Interviewer: The target is the ribonuclease P protein component from Buchnera aphidicola: MIFENSNSLVKNTFSLQKKKKIINLVEFDYVFQQPKIVKNLYFTLFSRKNFLNYSRLGILVNKKNIKYAYCRNYIKRIIKEKFRIYQHQLLFLDFIIVVKKIIVFKKKKFIKNLEELWFFSYNFLLD

The starting antibody Fv, numbered sequentially along each chain, is: VH: QVQLQQPGAELVKPGASVKLSCKASGYTFTKYLMHWVKQRPGHGLEWIGEIDPYFDEANYNEKIQKKATLTADKSSSTAFMQLSSLTSEDSAVYYCARDDRQGELLVWGAGTTVTVSS VL: DILLTQSPAILSVSPGERVSFSCRASQSIYFFLHWYQQRTNGSPRLLIKYATQLQSGIPSRFSGSGSGTDFTLSINSVESEDIANYYCQQDLNSPLTFGSGTKLEIK

What is the site like?

Designer: It spans target strand residues I37 to N40 and F46, loops bearing L41, Y42 and several lysines, and helices bearing F32, K109 and E116. Structures and outcomes are computed, not measured, with each effect resting on how a prediction model rates the interface.

Interviewer: What do heavy T30V and R101H do?

Designer: Computed binding goes down. Neither the start nor this variant is placed reliably on the target, so contacts cannot explain it. The start remains the best design so far.

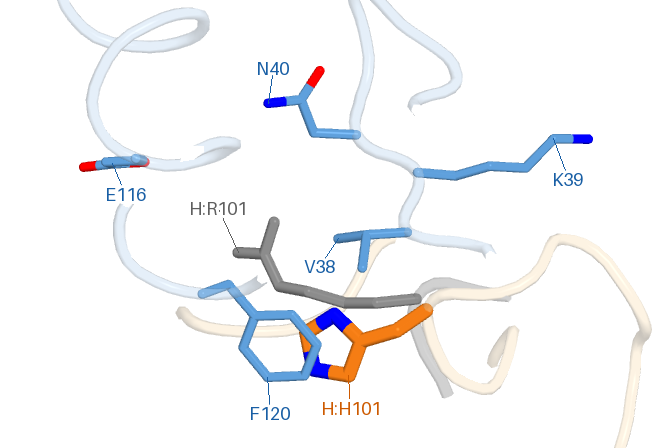
Heavy R101H is shown with the old side chain gray, the new one orange, and target K39, E116 and F120 blue. Each close-up shows one of several predicted models, with close polar atoms joined by dashes; only those that persist from model to model count as bonds in the text.

Interviewer: And heavy Q102E with light L92F?

Designer: The pair is expected to enhance affinity and is kept. A credible pose appears, although heavy E102 only grazes target I37 and K39, and light F92 makes no consistent contact. Added negative charge may suit this lysine-rich target, but the contacts explain little.

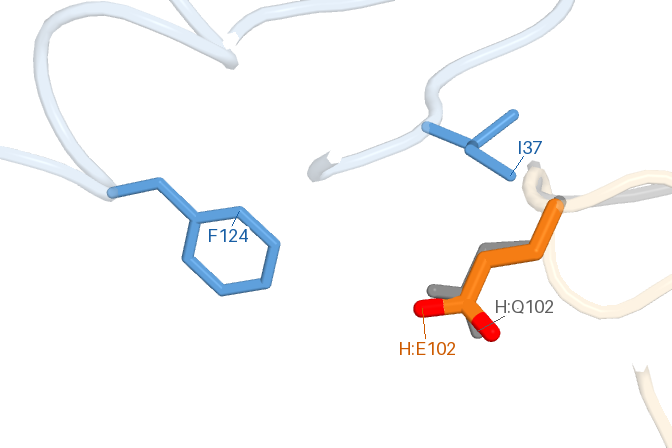
Heavy Q102E is shown with target I37 and F124.

Interviewer: The next step combines heavy F55Y and N59P with light Y30F. What happens?

Designer: Computed binding falls against the best design so far, so the edits are dropped. Beforehand, heavy F55 rests against target K109, heavy N59 brushes target L41, and light Y30 meets target F32. The variant's placement is uncertain, leaving the cause open.

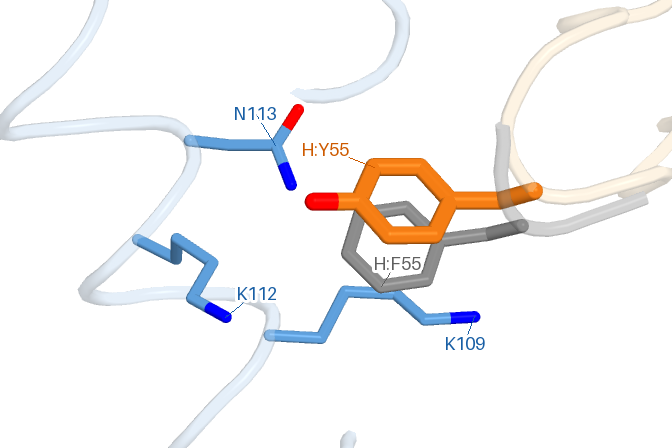
Heavy F55Y is shown with target K109, K112 and N113.

Interviewer: What about heavy N59Q, R101W and G103L?

Designer: They are expected to reduce affinity sharply and are discarded. Heavy R101, in CDR-H3, pairs backbone to backbone with target K39 and forms a salt bridge with target E116. The variant has no dependable pose; perhaps the added bulk disturbs that loop.

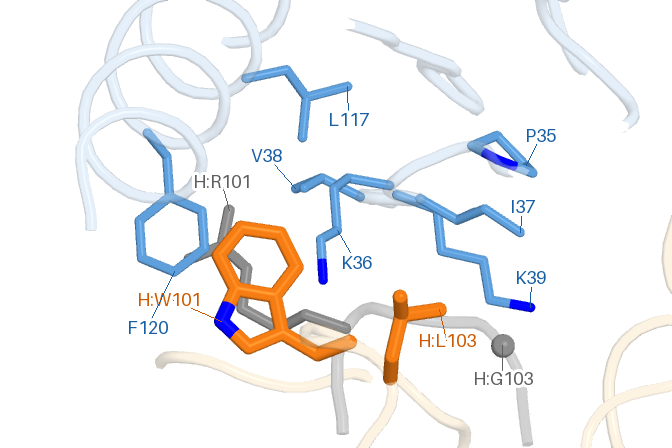
Heavy R101W and G103L are shown with target I37, K39 and F120.

Interviewer: And heavy E50R, F55Y and R101K?

Designer: Computed binding drops steeply, so none stays. Heavy E50 lies against target L41 and pairs with target K100. Arginine would put like charges together there, which may contribute to the loss of a clear pose.

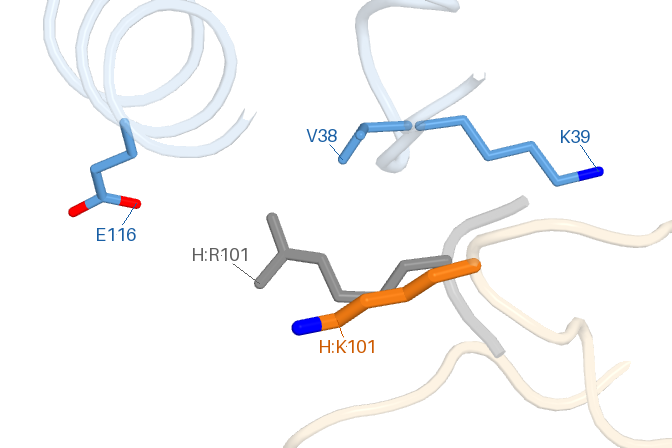
Heavy R101K is shown with target V38, K39 and E116.

Interviewer: How do heavy F55D and N59E fare?

Designer: They are expected to reduce affinity and are set aside. The ring touching target K109 is gone, and the pose becomes uncertain. Adding acids near target lysines is apparently not enough.

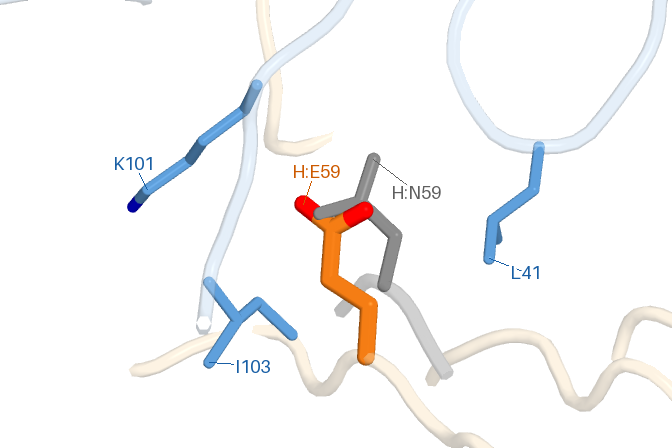
Heavy N59E is shown with target L41, K101 and I103.

Interviewer: What comes of heavy D52S, Y54K and E57D?

Designer: Computed binding goes up, and these CDR-H2 edits carry forward. Heavy S52 keeps the contact with target L41. The shorter heavy D57 retains the hydrogen bond to target Y42 and the salt bridge to target K109.

Heavy position 54 trades packing against target K112 for a salt bridge with target E116, which heavy R101 gives up. Heavy F55 shifts from target K109 to N113 and E116. The loop may fit this helix better, though no single edit can take the credit.

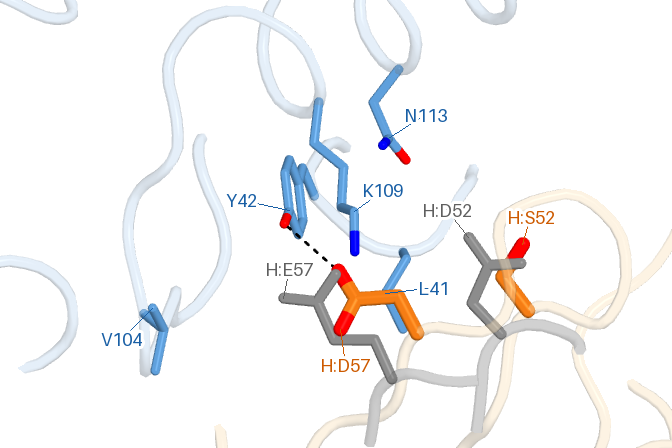
Heavy E57D and D52S are shown with target L41, Y42 and K109.

Interviewer: And heavy K31D with light F31M and N93D?

Designer: This step is expected to enhance affinity and becomes the best design so far. In CDR-L3, light position 93 exchanges a hydrogen bond to target N65 for a salt bridge with target K64, to which light S94 adds a backbone hydrogen bond. Light position 31 moves from target F32 to P35. These changes may outweigh heavy D31 approaching the like charge of target E116 as it settles against F120.

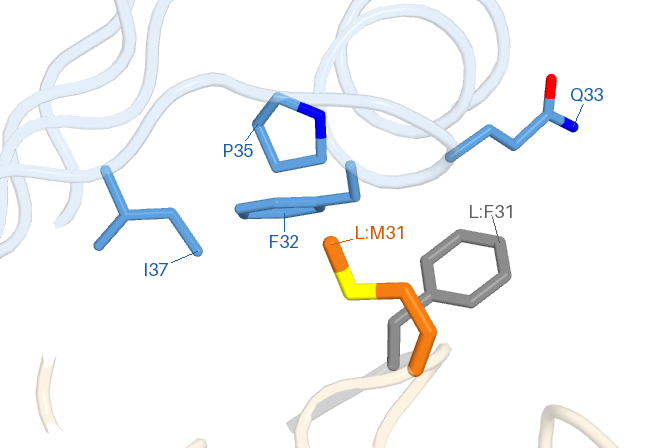
Light F31M is shown with target F32 and P35, the old binder laid onto the new pose.

Interviewer: What do heavy S52N and light D91P give?

Designer: A large fall in computed binding, so both are dropped. Heavy N52 still contacts target L41, but light P91 loses both the backbone hydrogen bond and the salt bridge to target K39. Proline's rigid ring may distort the loop there.

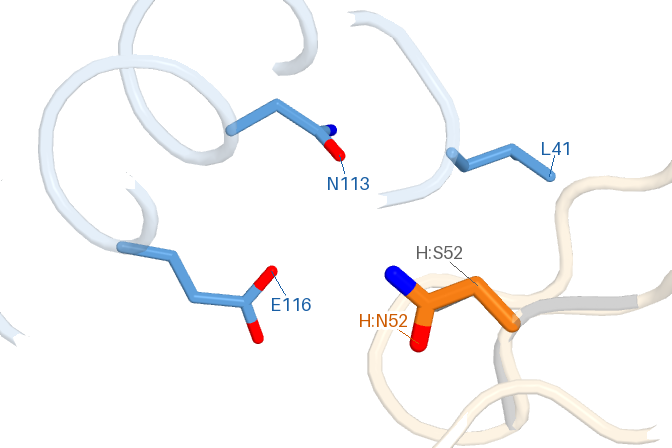
Heavy S52N is shown with target L41, N113 and E116.

Interviewer: How about heavy A58T and light S94T?

Designer: Computed binding goes far down, and neither is kept. Light T94 preserves the backbone bond to target K64, and heavy T58 loses only a glancing contact with target I103. The contacts do not explain so large an effect.

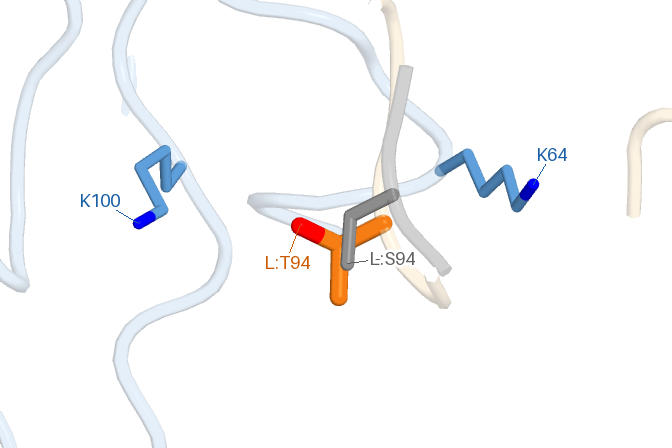
Light S94T is shown with target K64 and K100.

Interviewer: And heavy F55W with light Y30L and S94A?

Designer: These are expected to reduce affinity and are left behind. Heavy W55 loses contact with target E116. Light L30 lacks the hydroxyl that bonds to target D29 and the ring that lies against target F32, while light A94 loses the backbone bond to target K64. Any of these losses could matter.

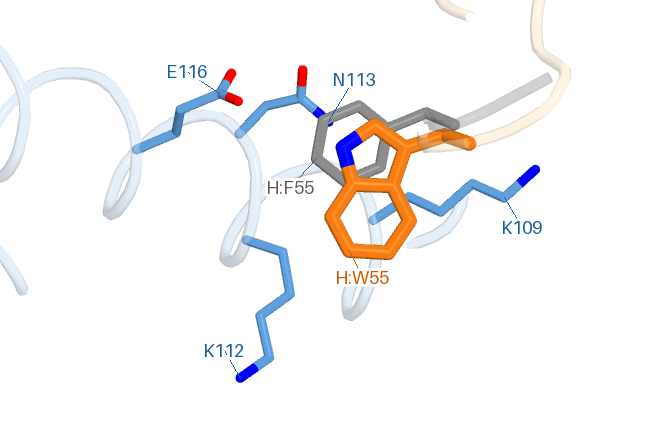
Heavy F55W is shown with target K112, N113 and E116.

Interviewer: What follows from heavy D57R and light Y30W?

Designer: Computed binding falls sharply, and both edits go. No reliable pose remains. Arginine plausibly repels target K109, and tryptophan may not reproduce tyrosine's bond to target D29.

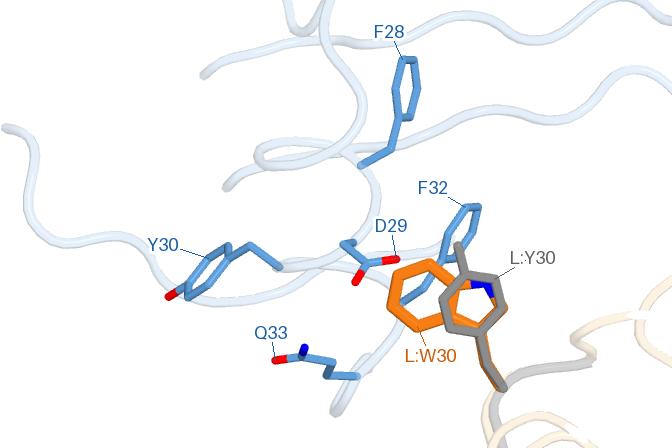
Light Y30W is shown with target D29, F32 and Q33, the variant laid onto the earlier pose.

Interviewer: And heavy D57I and E102P with light D93K?

Designer: The set is expected to reduce affinity greatly and is rejected. It removes the acidic partners of target K109 and K64, putting a positive charge in place of the latter's. That could explain why the binder has no settled position.

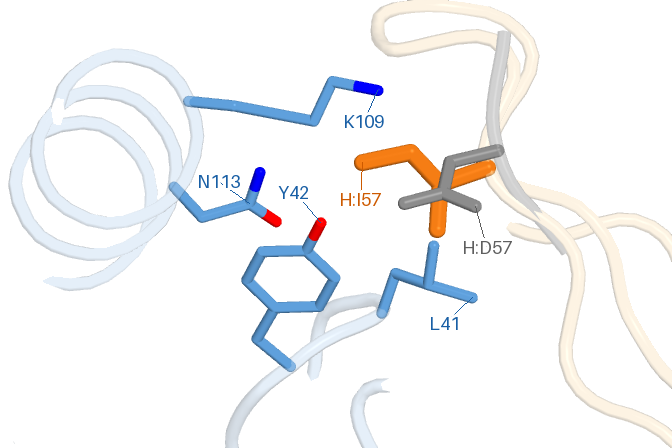
Heavy D57I is shown with target L41, Y42 and K109, the variant laid onto the earlier pose.

Interviewer: What about heavy K54Y and D57I with light F32Y?

Designer: Computed binding goes down steeply, so nothing carries forward. The heavy edits remove the charges that pair with target E116 and K109. The light edit adds a hydroxyl to a ring nestled among target F32, P35, I37 and F46. With the new pose uncertain, these effects cannot be separated.

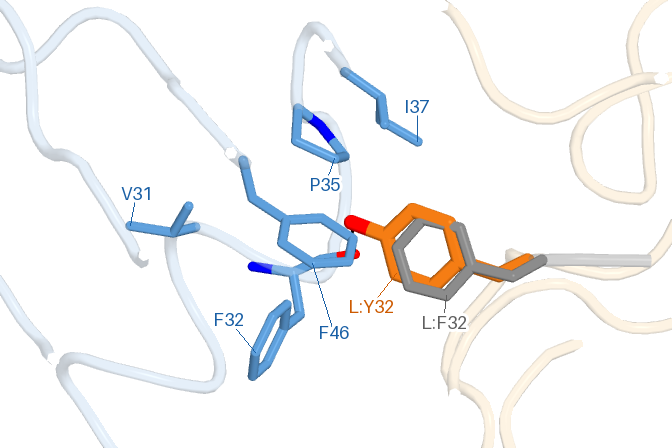
Light F32Y is shown with target F32, P35, I37 and F46.

Interviewer: How do heavy F55M and D57N turn out?

Designer: A large reduction in affinity is expected, and they are dropped. There is no trustworthy pose. Methionine replaces the ring against target K112, N113 and E116, while asparagine keeps aspartate's size without its charge. Every step removing this acid fares badly, suggesting that it matters, although other edits always accompany its loss.

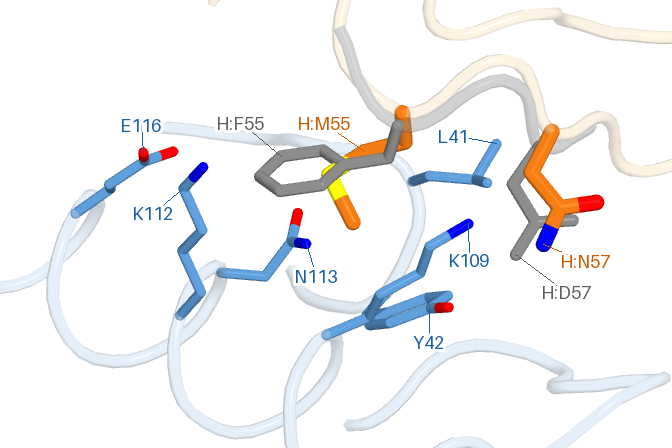
Heavy F55M and D57N are shown with target Y42, K109, N113 and E116.

Interviewer: And heavy S52D with light M31R and F32M?

Designer: Computed binding declines, leaving the best design so far unchanged. Heavy D52 still meets target L41, but heavy F55 loses target E116. Light R31 gives up packing against target P35, and light M32 loses target F32. Thinner nonpolar contact may be the cost.

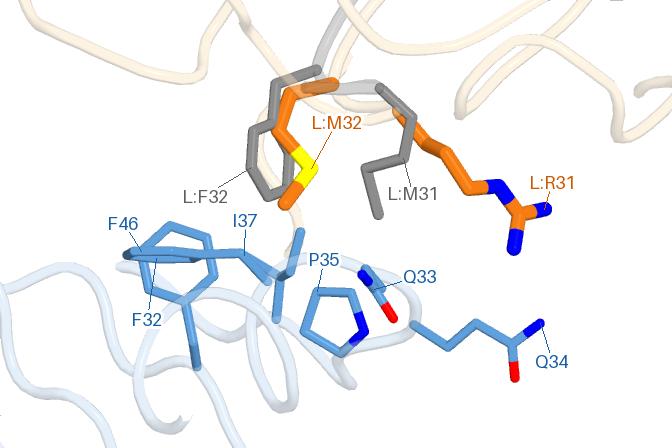
Light F32M and M31R are shown with target F32, P35, I37 and F46.

Interviewer: What do heavy E104L and light D91N and L96I do?

Designer: They are expected to enhance affinity and are kept. Light N91 holds the backbone bond to target K39 without the salt bridge, so that charge seems dispensable here. Heavy L104 and light I96, like their predecessors, make no lasting target contact. Light Y30 gains target Q33 while light F32 loses target F32, so the contacts offer no clear reason for the gain.

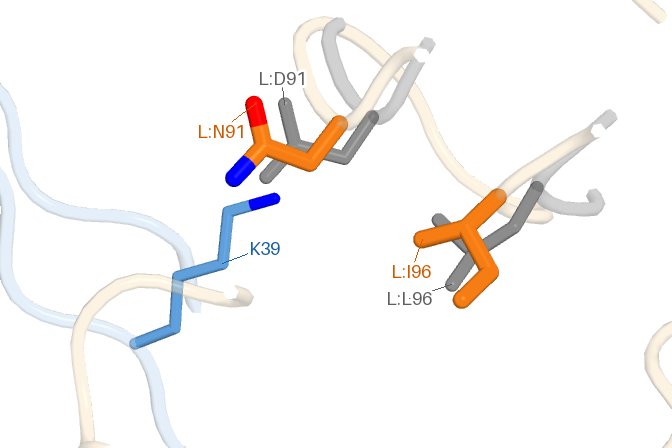
Light D91N and L96I are shown with target K39.

Interviewer: Which design is best overall?

Designer: That one, with a confidently modelled interface and computed binding far above the start: VH: QVQLQQPGAELVKPGASVKLSCKASGYTFTDYLMHWVKQRPGHGLEWIGEISPKFDDANYNEKIQKKATLTADKSSSTAFMQLSSLTSEDSAVYYCARDDREGLLLVWGAGTTVTVSS VL: DILLTQSPAILSVSPGERVSFSCRASQSIYMFLHWYQQRTNGSPRLLIKYATQLQSGIPSRFSGSGSGTDFTLSINSVESEDIANYYCQQNFDSPITFGSGTKLEIK

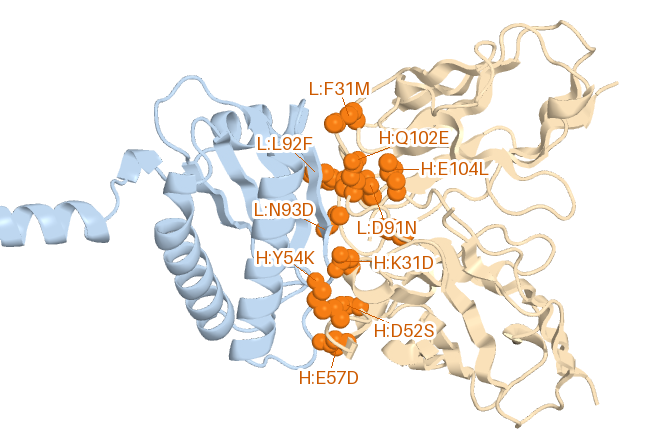
The whole complex shows the target in pale blue and the binder in pale orange, with side chains that differ from the start as orange spheres.

Interviewer: So what does this target want from a binder?

Designer: The predictions favor precisely placed charges around nonpolar contacts. Heavy E50, D57 and E62 pair with target K100, K109 and K101 respectively, light D93 with target K64, and heavy K54 with target E116.

Heavy L33, S52 and N59 help surround target L41, and heavy F55 lays a ring along the helix from target K109 to E116. Light Y30, M31, F32, Y50 and F92 provide mostly aromatic cover for target F32, P35, I37 and F46. Backbone hydrogen bonds link heavy R101 and light N91 to target K39, and light S94 to target K64.

The predictions disfavor losing the acid at heavy 57, reversing the charge at heavy 50 or light 93, proline at light 91, and replacing heavy F55 or R101 or light Y30, F32 or S94. Because the edits come in groups, each single-position preference remains an inference.